Side-chain changes in a minibinder against a Bathyarchaeota transcriptional regulator

A single histidine, set in a helix rich in arginine, is the only aromatic residue at the site studied here. The target was a transcriptional regulator from Candidatus Bathyarchaeota, possibly one domain of the full protein. All structures and binding outcomes were predicted from models of the complex, and none was measured.

Target sequence: MPEEGIILSEHKQRADIIRRLARIEGHVGGVKRMVEGDKDCPAILLQIAAVRAALGKVSQIILEDHIETCVVKAVKEGKEAEAVRELKEAIARFF

Starting binder, 89 residues: MSTYEKFIELEERSNEIEELAEENVNNAEILEELYKEADEIEDEMLDVVKEFGEEDDYEDEKAALEAYKKAFRIENKIEKALKEYKASQ

Folding the sequences together gives this model.
Amino acid sequence: MPEEGIILSEHKQRADIIRRLARIEGHVGGVKRMVEGDKDCPAILLQIAAVRAALGKVSQIILEDHIETCVVKAVKEGKEAEAVRELKEAIARFF
Amino acid sequence: MSTYEKFIELEERSNEIEELAEENVNNAEILEELYKEADEIEDEMLDVVKEFGEEDDYEDEKAALEAYKKAFRIENKIEKALKEYKASQ
Repeated sequence: MPEEGIILSEHKQRADIIRRLARIEGHVGGVKRMVEGDKDCPAILLQIAAVRAALGKVSQIILEDHIETCVVKAVKEGKEAEAVRELKEAIARFF
Repeated sequence: MSTYEKFIELEERSNEIEELAEENVNNAEILEELYKEADEIEDEMLDVVKEFGEEDDYEDEKAALEAYKKAFRIENKIEKALKEYKASQ
């Protein structure tokens, strides 16, 4: 009945995702202040590239969590074809 | 400690973590510890990128961004090693 192992894993990844997003939010605020302060365009663009890389990591964590959920569902429910289809759809959405 | 000194220290530790992970692919406890350190370094390296940007040090900012991306790849490498170990158990 309880999915304690899955819940614990999801809580750890959820907290990590939230922490990463909070840092990204602060970083974007910093980029905004650089623009307001007339910082050099190349420097601003490098900061934006850093934000994009950080968001990429968050996307990877979310996608990997979804893949693991689909595999567990397939094993428990014997719905391998559905799990493969859901994984293909998730991959297509993120790329 | 200056931003540059912090950058060099993080880069050195990041490289050491990569080497240790490669030497310990069959030791989940060590790999889990290295993963935690790699994650911390990733966070700190991103802070270094931000600090160099604030200092208008374009060349060091650029180098730090590349080191940040490398730290990201190292973390992923360790995660892959952990998944492969657990799958083999």

In the starting model, the binder's second helix laid acidic residues against target Arg19, Arg20 and Arg23. Its third helix followed a hydrophobic stretch from target Pro42 to Ala53 and continued past Lys57. Each round tested a change to the incumbent, the best design up to that point.

The first round made p.Gly53Met in the binder's second helix, where the glycine only grazed target Met34 and Gln47. The change was predicted to reduce binding. The variant could not be placed reliably on the target, so its contacts are unknown. A long side chain may not fit where glycine allows the helices to approach closely.

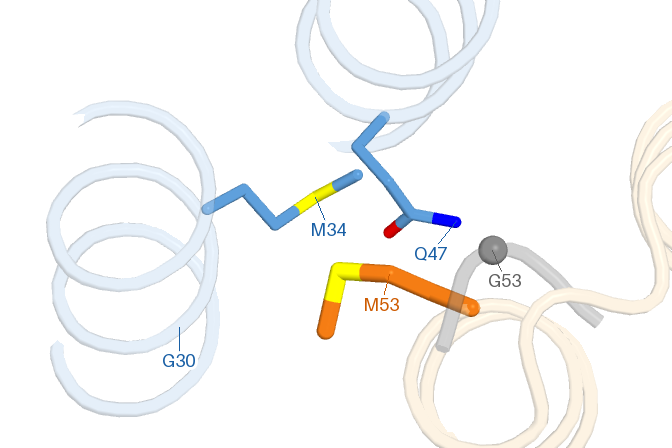
Binder p.Gly53Met near target Gly30, Met34 and Gln47, with the old residue in gray, the new one in orange and target residues in blue. The close-ups each come from a single predicted structure, whose polar contacts are dashed; a bond that most other predictions lack is treated as absent in the text.

In the third helix, p.Leu65Gln replaced a leucine that rested on target Ala49 and Ala50. The resulting binder was expected to bind less avidly than the incumbent. Its position on the target was again uncertain. Alanine side chains offer no hydrogen-bonding partners, so a polar amide was probably a poor substitute for leucine here.

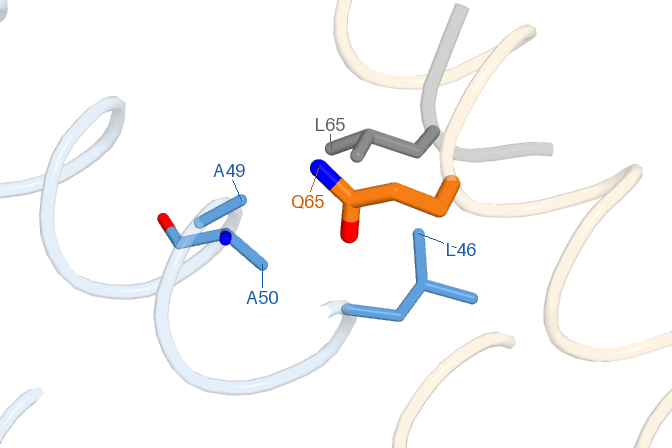
Binder p.Leu65Gln with target Leu46, Ala49 and Ala50.

Further along that helix, p.Phe72Gly removed a ring that lay against target Lys57. In the prediction, this left the binder far better able to bind, and the variant became the incumbent. The glycine made only slight contact with Lys57, while binder Lys83 gained a salt bridge to target Glu68. The ring may have crowded the lysine, and its removal may have let the end of the helix settle differently.

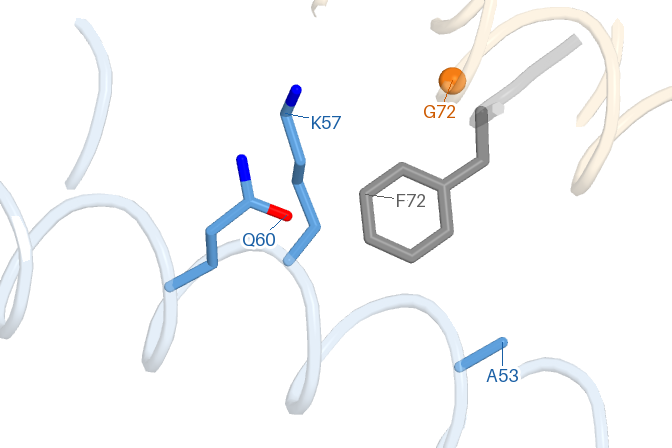
Binder p.Phe72Gly with target Ala53, Lys57 and Gln60.

One turn on, p.Glu75His replaced a glutamate that formed salt bridges with target Arg20 and Lys57. Set against the incumbent, the variant was predicted to bind more tightly, and it was carried forward. His75 hydrogen-bonded to Lys57, and binder Glu42 gained a salt bridge to the same lysine. Histidine may have preserved a polar contact while freeing Lys57 to pair with an acid on the other binder helix.

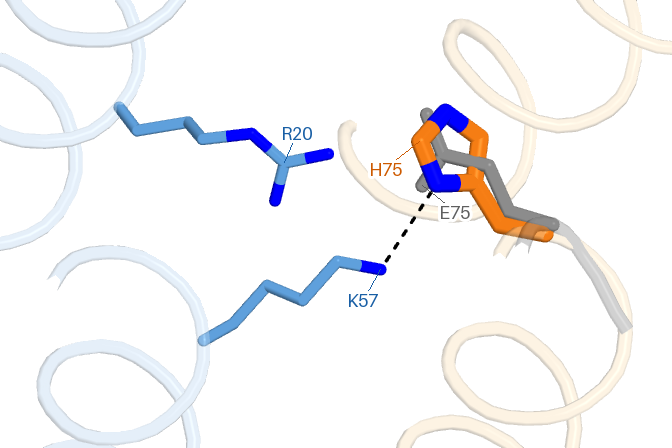
Binder p.Glu75His with target Arg20 and Lys57.

The next round examined p.Glu40Asp, at a second-helix position with no consistent target contact. It had essentially no effect on predicted binding and was not retained. The aspartate also stayed clear of the target, as might be expected when one acid replaces another outside the interface.

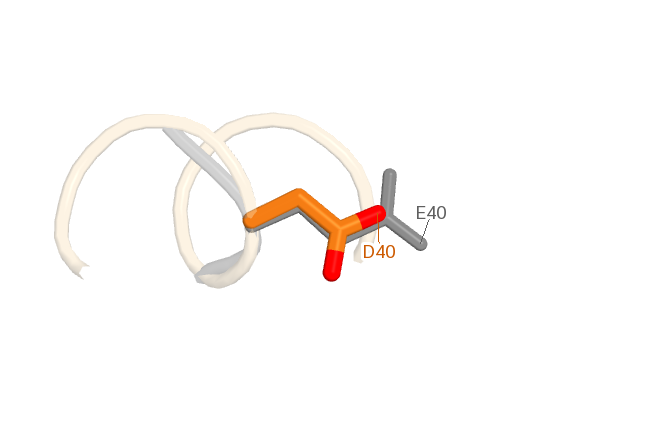
Binder p.Glu40Asp, with no target residue near enough to be drawn.

The change p.Tyr68Met exchanged a third-helix ring that covered target Ala53 and Ala54 for a flexible chain. This binder was expected to bind far less avidly than the incumbent. No dependable binding arrangement emerged. Small alanines leave a shallow surface, which a broad, rigid ring probably covers better than methionine can.

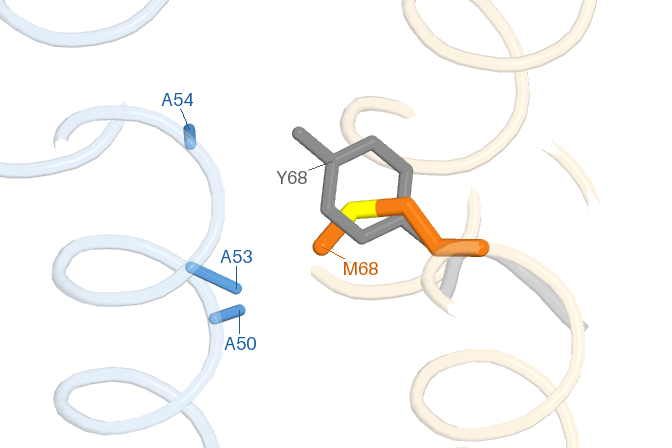
Binder p.Tyr68Met with target Ala50, Ala53 and Ala54.

Binder Asp39, in the second helix, formed salt bridges with target Arg19 and Arg20 while lying near the like charge of Asp16. Its conversion to an amide, p.Asp39Asn, was predicted to leave the binder much less able to bind. Asn39 hydrogen-bonded to Asp16, Arg19 and Arg20, but the salt bridges were gone. Attraction to the arginines apparently mattered more than relief from the neighbouring acid.

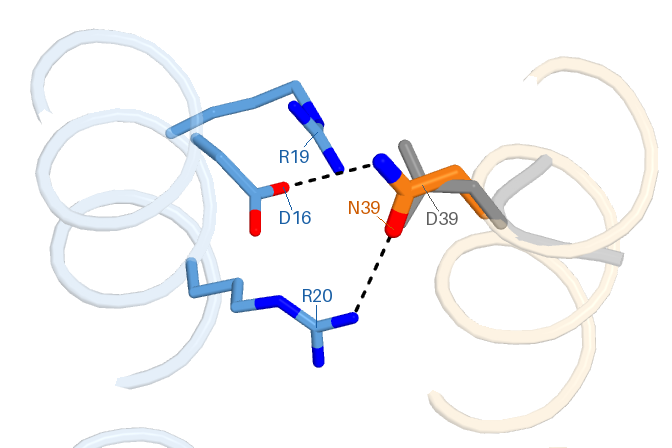
Binder p.Asp39Asn with target Asp16, Arg19 and Arg20.

The same arginine-paired aspartate was then replaced by a small, branched alcohol in p.Asp39Thr. Relative to the incumbent, computed binding was far weaker. The model could not settle on a placement for this variant. Threonine and asparagine differ in shape but are both neutral, which suggests that the position needed negative charge.

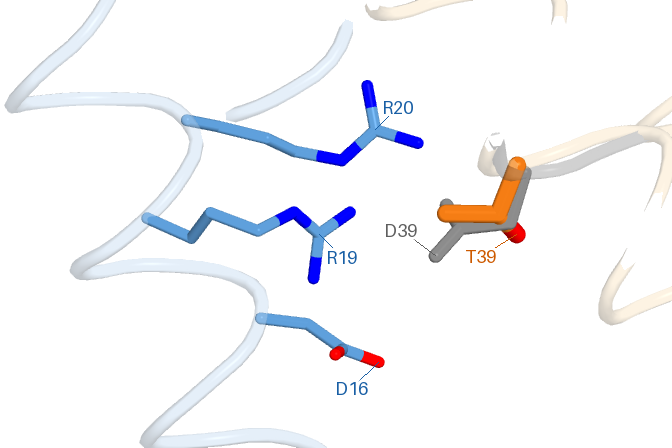
Binder p.Asp39Thr laid onto the earlier design's pose, with target Asp16, Arg19 and Arg20.

Toward the end of the third helix, p.Glu79Leu removed an acid that sat close to target Glu64. Predicted binding was about unchanged, and the incumbent stayed. The leucine found no lasting contact with the target. The repulsion between the glutamates was probably mild at this edge of the site.

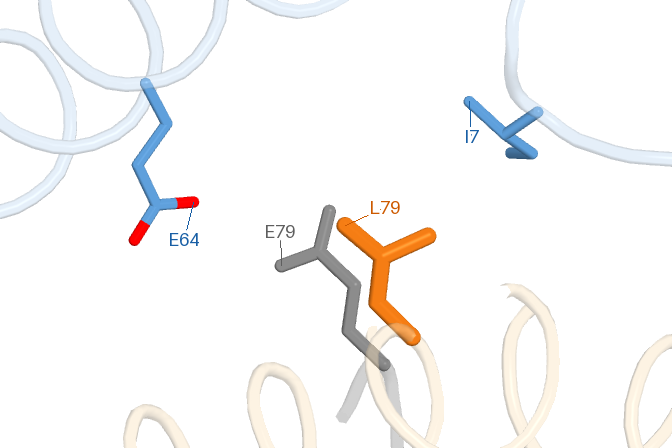
Binder p.Glu79Leu with target Ile7 and Glu64.

With p.Tyr68Ile, the ring over target Ala53 and Ala54 gave way to a branched aliphatic side chain. The variant was expected to bind much less avidly than the incumbent. Like the methionine variant, it had no reliable placement. Hydrophobicity alone seemed insufficient, and the reach and flat face of tyrosine were probably important.

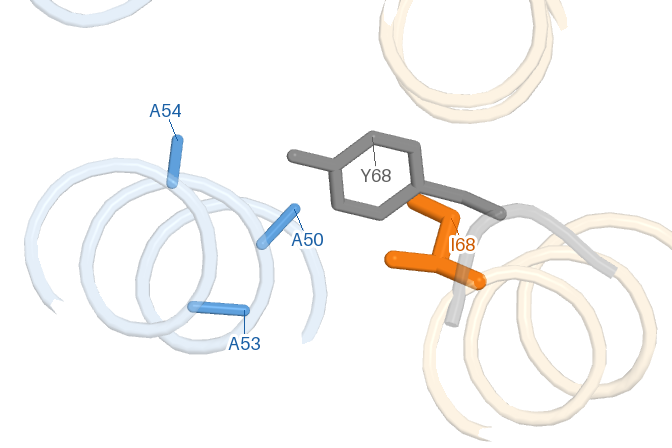
Binder p.Tyr68Ile with target Ala50, Ala53 and Ala54.

In the second helix, p.Leu46Ile altered the branching of a leucine that leaned on target His27. The model left this binder less able to bind. Ile46 kept the His27 contact and reached target Ala50. Binder Glu54 gained a backbone hydrogen bond with target Lys39, while binder Tyr58 lost contact with target Ala43. Branching next to the backbone may have shifted the fit, although these mixed effects did not clearly explain the result.

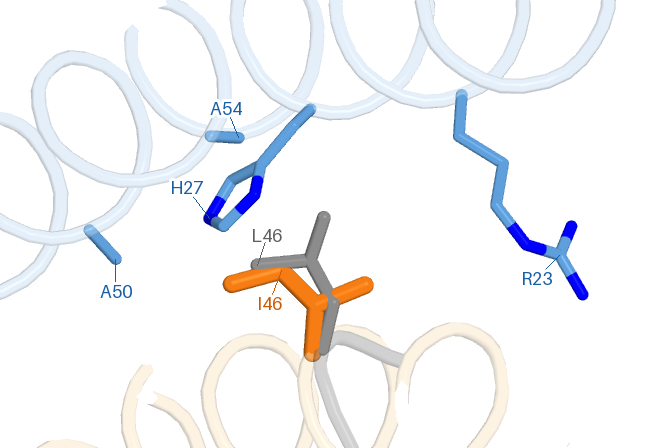
Binder p.Leu46Ile with target Arg23, His27, Ala50 and Ala54.

The change p.Val49Ala trimmed a second-helix valine whose backbone hydrogen-bonded to target Gln47. Against the incumbent, the variant was predicted to bind far more weakly. Ala49 retained that bond, and binder Glu61 gained one to the backbone of Gln47, so the contacts did not account for the loss. The valine may have filled space at the interface or supported the binder's own fold.

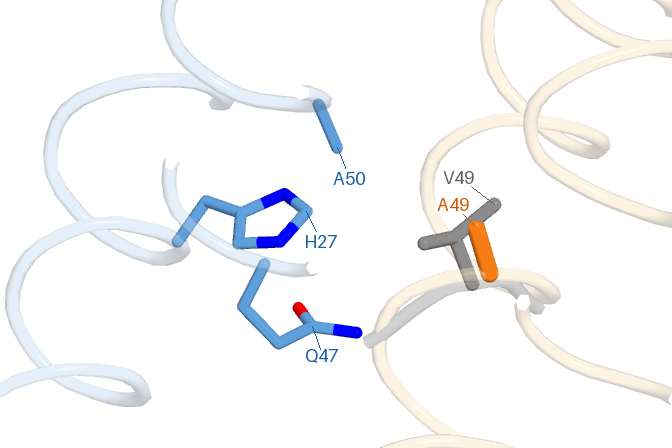
Binder p.Val49Ala with target His27, Gln47 and Ala50.

Early in the third helix, p.Glu61Gly removed a glutamate that lay against target Leu46 and Gln47 and hydrogen-bonded to the latter. The change enhanced predicted binding and joined the incumbent. Gly61 only brushed target Leu46, but neighbouring binder Lys62 now rested against it. Keeping a carboxylate beside a hydrophobic patch may have cost more than its hydrogen bond returned.

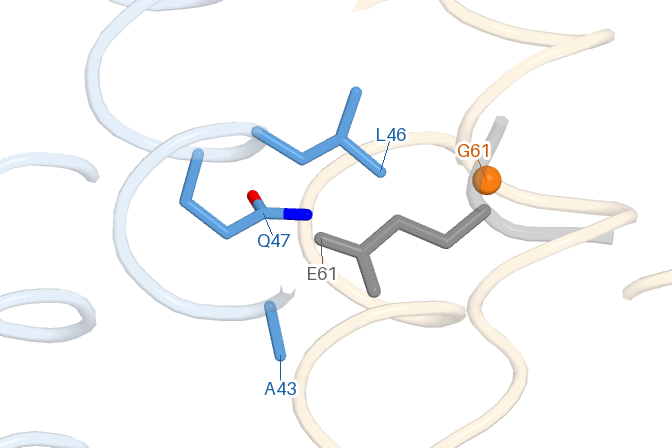
Binder p.Glu61Gly with target Ala43, Leu46 and Gln47.

On this new background, p.Tyr68Met was tested again, with the tyrosine still covering target Ala53 and Ala54. The variant was expected to bind less avidly than the incumbent, though by a smaller margin than before. This time it could be placed, and Met68 made only glancing contact with target Ala50, Ala53 and Ala54. Binder Glu42 and Leu46 gained packing against target Lys57 and Ala50, respectively, while binder Asp56 lost its packing against target Lys39. The loose fit supported the inference that the alanine surface needed a broader side chain.

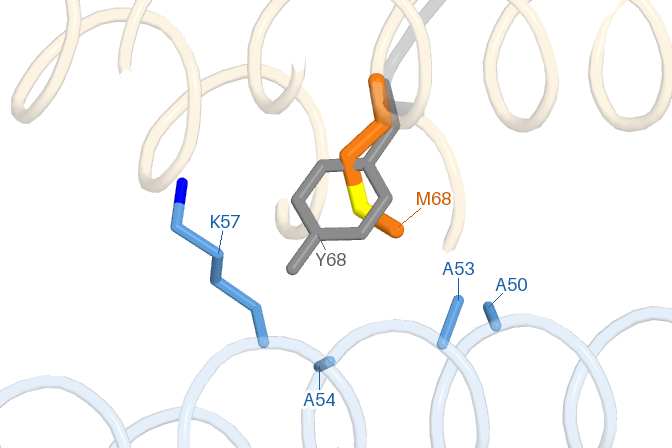
Binder p.Tyr68Met on the updated incumbent, with target Ala50, Ala53, Ala54 and Lys57.

The change p.His75Ala removed the imidazole that hydrogen-bonded to target Lys57. It was predicted to leave the binder less able to bind. Ala75 made no sustained contact, and a backbone hydrogen bond between binder Gly72 and Lys57 also disappeared. The advantage of histidine over glutamate therefore seemed to involve its own hold on the lysine, beyond simple removal of the charge.

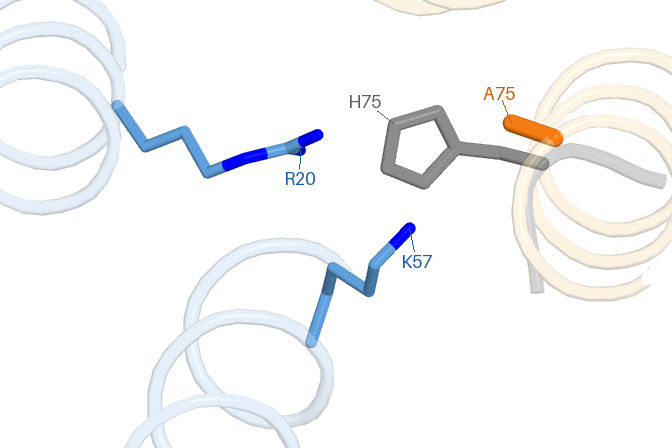
Binder p.His75Ala with target Arg20 and Lys57.

In the second helix, p.Lys50Asp reversed the charge of a lysine that lay against target His27, hydrogen-bonded to the Gly26 backbone and sat near the positive Arg33. Variant and incumbent were predicted to bind about equally, and the change was not kept. Asp50 still touched His27 but lacked the Gly26 bond. Binder Val49 gained contact with His27 and binder Glu54 paired with Arg33, while binder Asp56 lost its packing and salt bridge with target Lys39. These gains and losses may have cancelled.

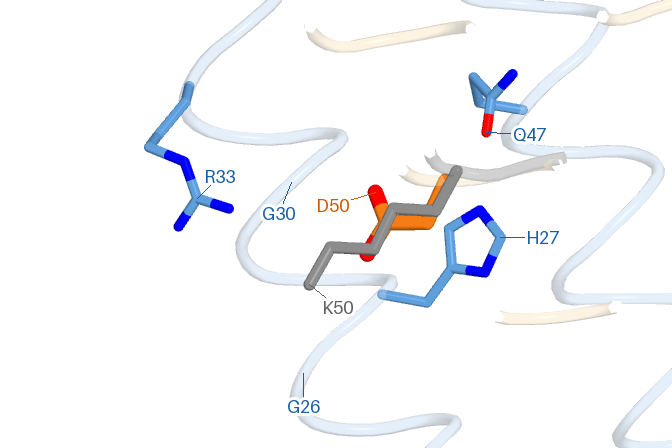
Binder p.Lys50Asp with target Gly26, His27, Gly30, Arg33 and Gln47.

The best design overall carried p.Glu61Gly + p.Phe72Gly + p.Glu75His. It was predicted to bind far better than the starting design, and its interface was modelled with confidence.

Final binder sequence: MSTYEKFIELEERSNEIEELAEENVNNAEILEELYKEADEIEDEMLDVVKEFGEEDDYEDGKAALEAYKKAGRIHNKIEKALKEYKASQ

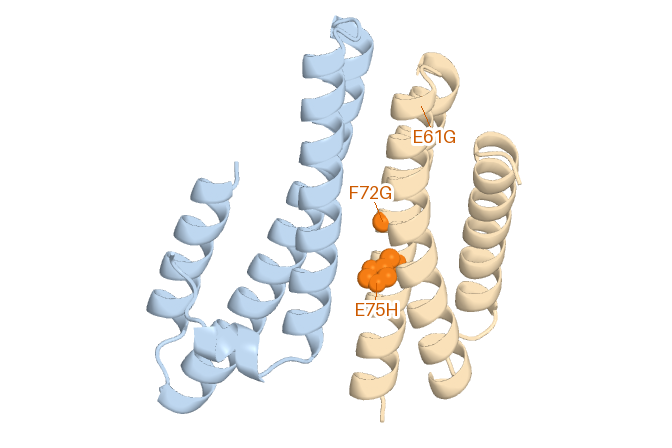
The whole final complex, with the target in pale blue, the binder in pale orange and the side chains that differ from the start as orange spheres.

Taken together, the predictions favored an acidic face toward the target's arginines and close hydrophobic cover over its alanines. Binder Asp39 needed its charge opposite target Arg19 and Arg20, and the untested binder Glu42, Asp43 and Asp47 extended that salt-bridge network to Arg23 and Lys57. Binder Leu65 and the ring of Tyr68 suited target Ala49, Ala50, Ala53 and Ala54. Near target His27 and Gln47, leucine was preferred at binder position 46 and valine at 49. Target Lys57 was best served by glycine at binder position 72 and a hydrogen-bonding histidine at 75.

The models disfavored neutralizing binder position 39, making 65 polar, or shrinking 49, 68 or 75. They also preferred glycine to the larger residues tried at binder positions 53, 61 and 72, whereas the changes at 40, 50 and 79 made little predicted difference.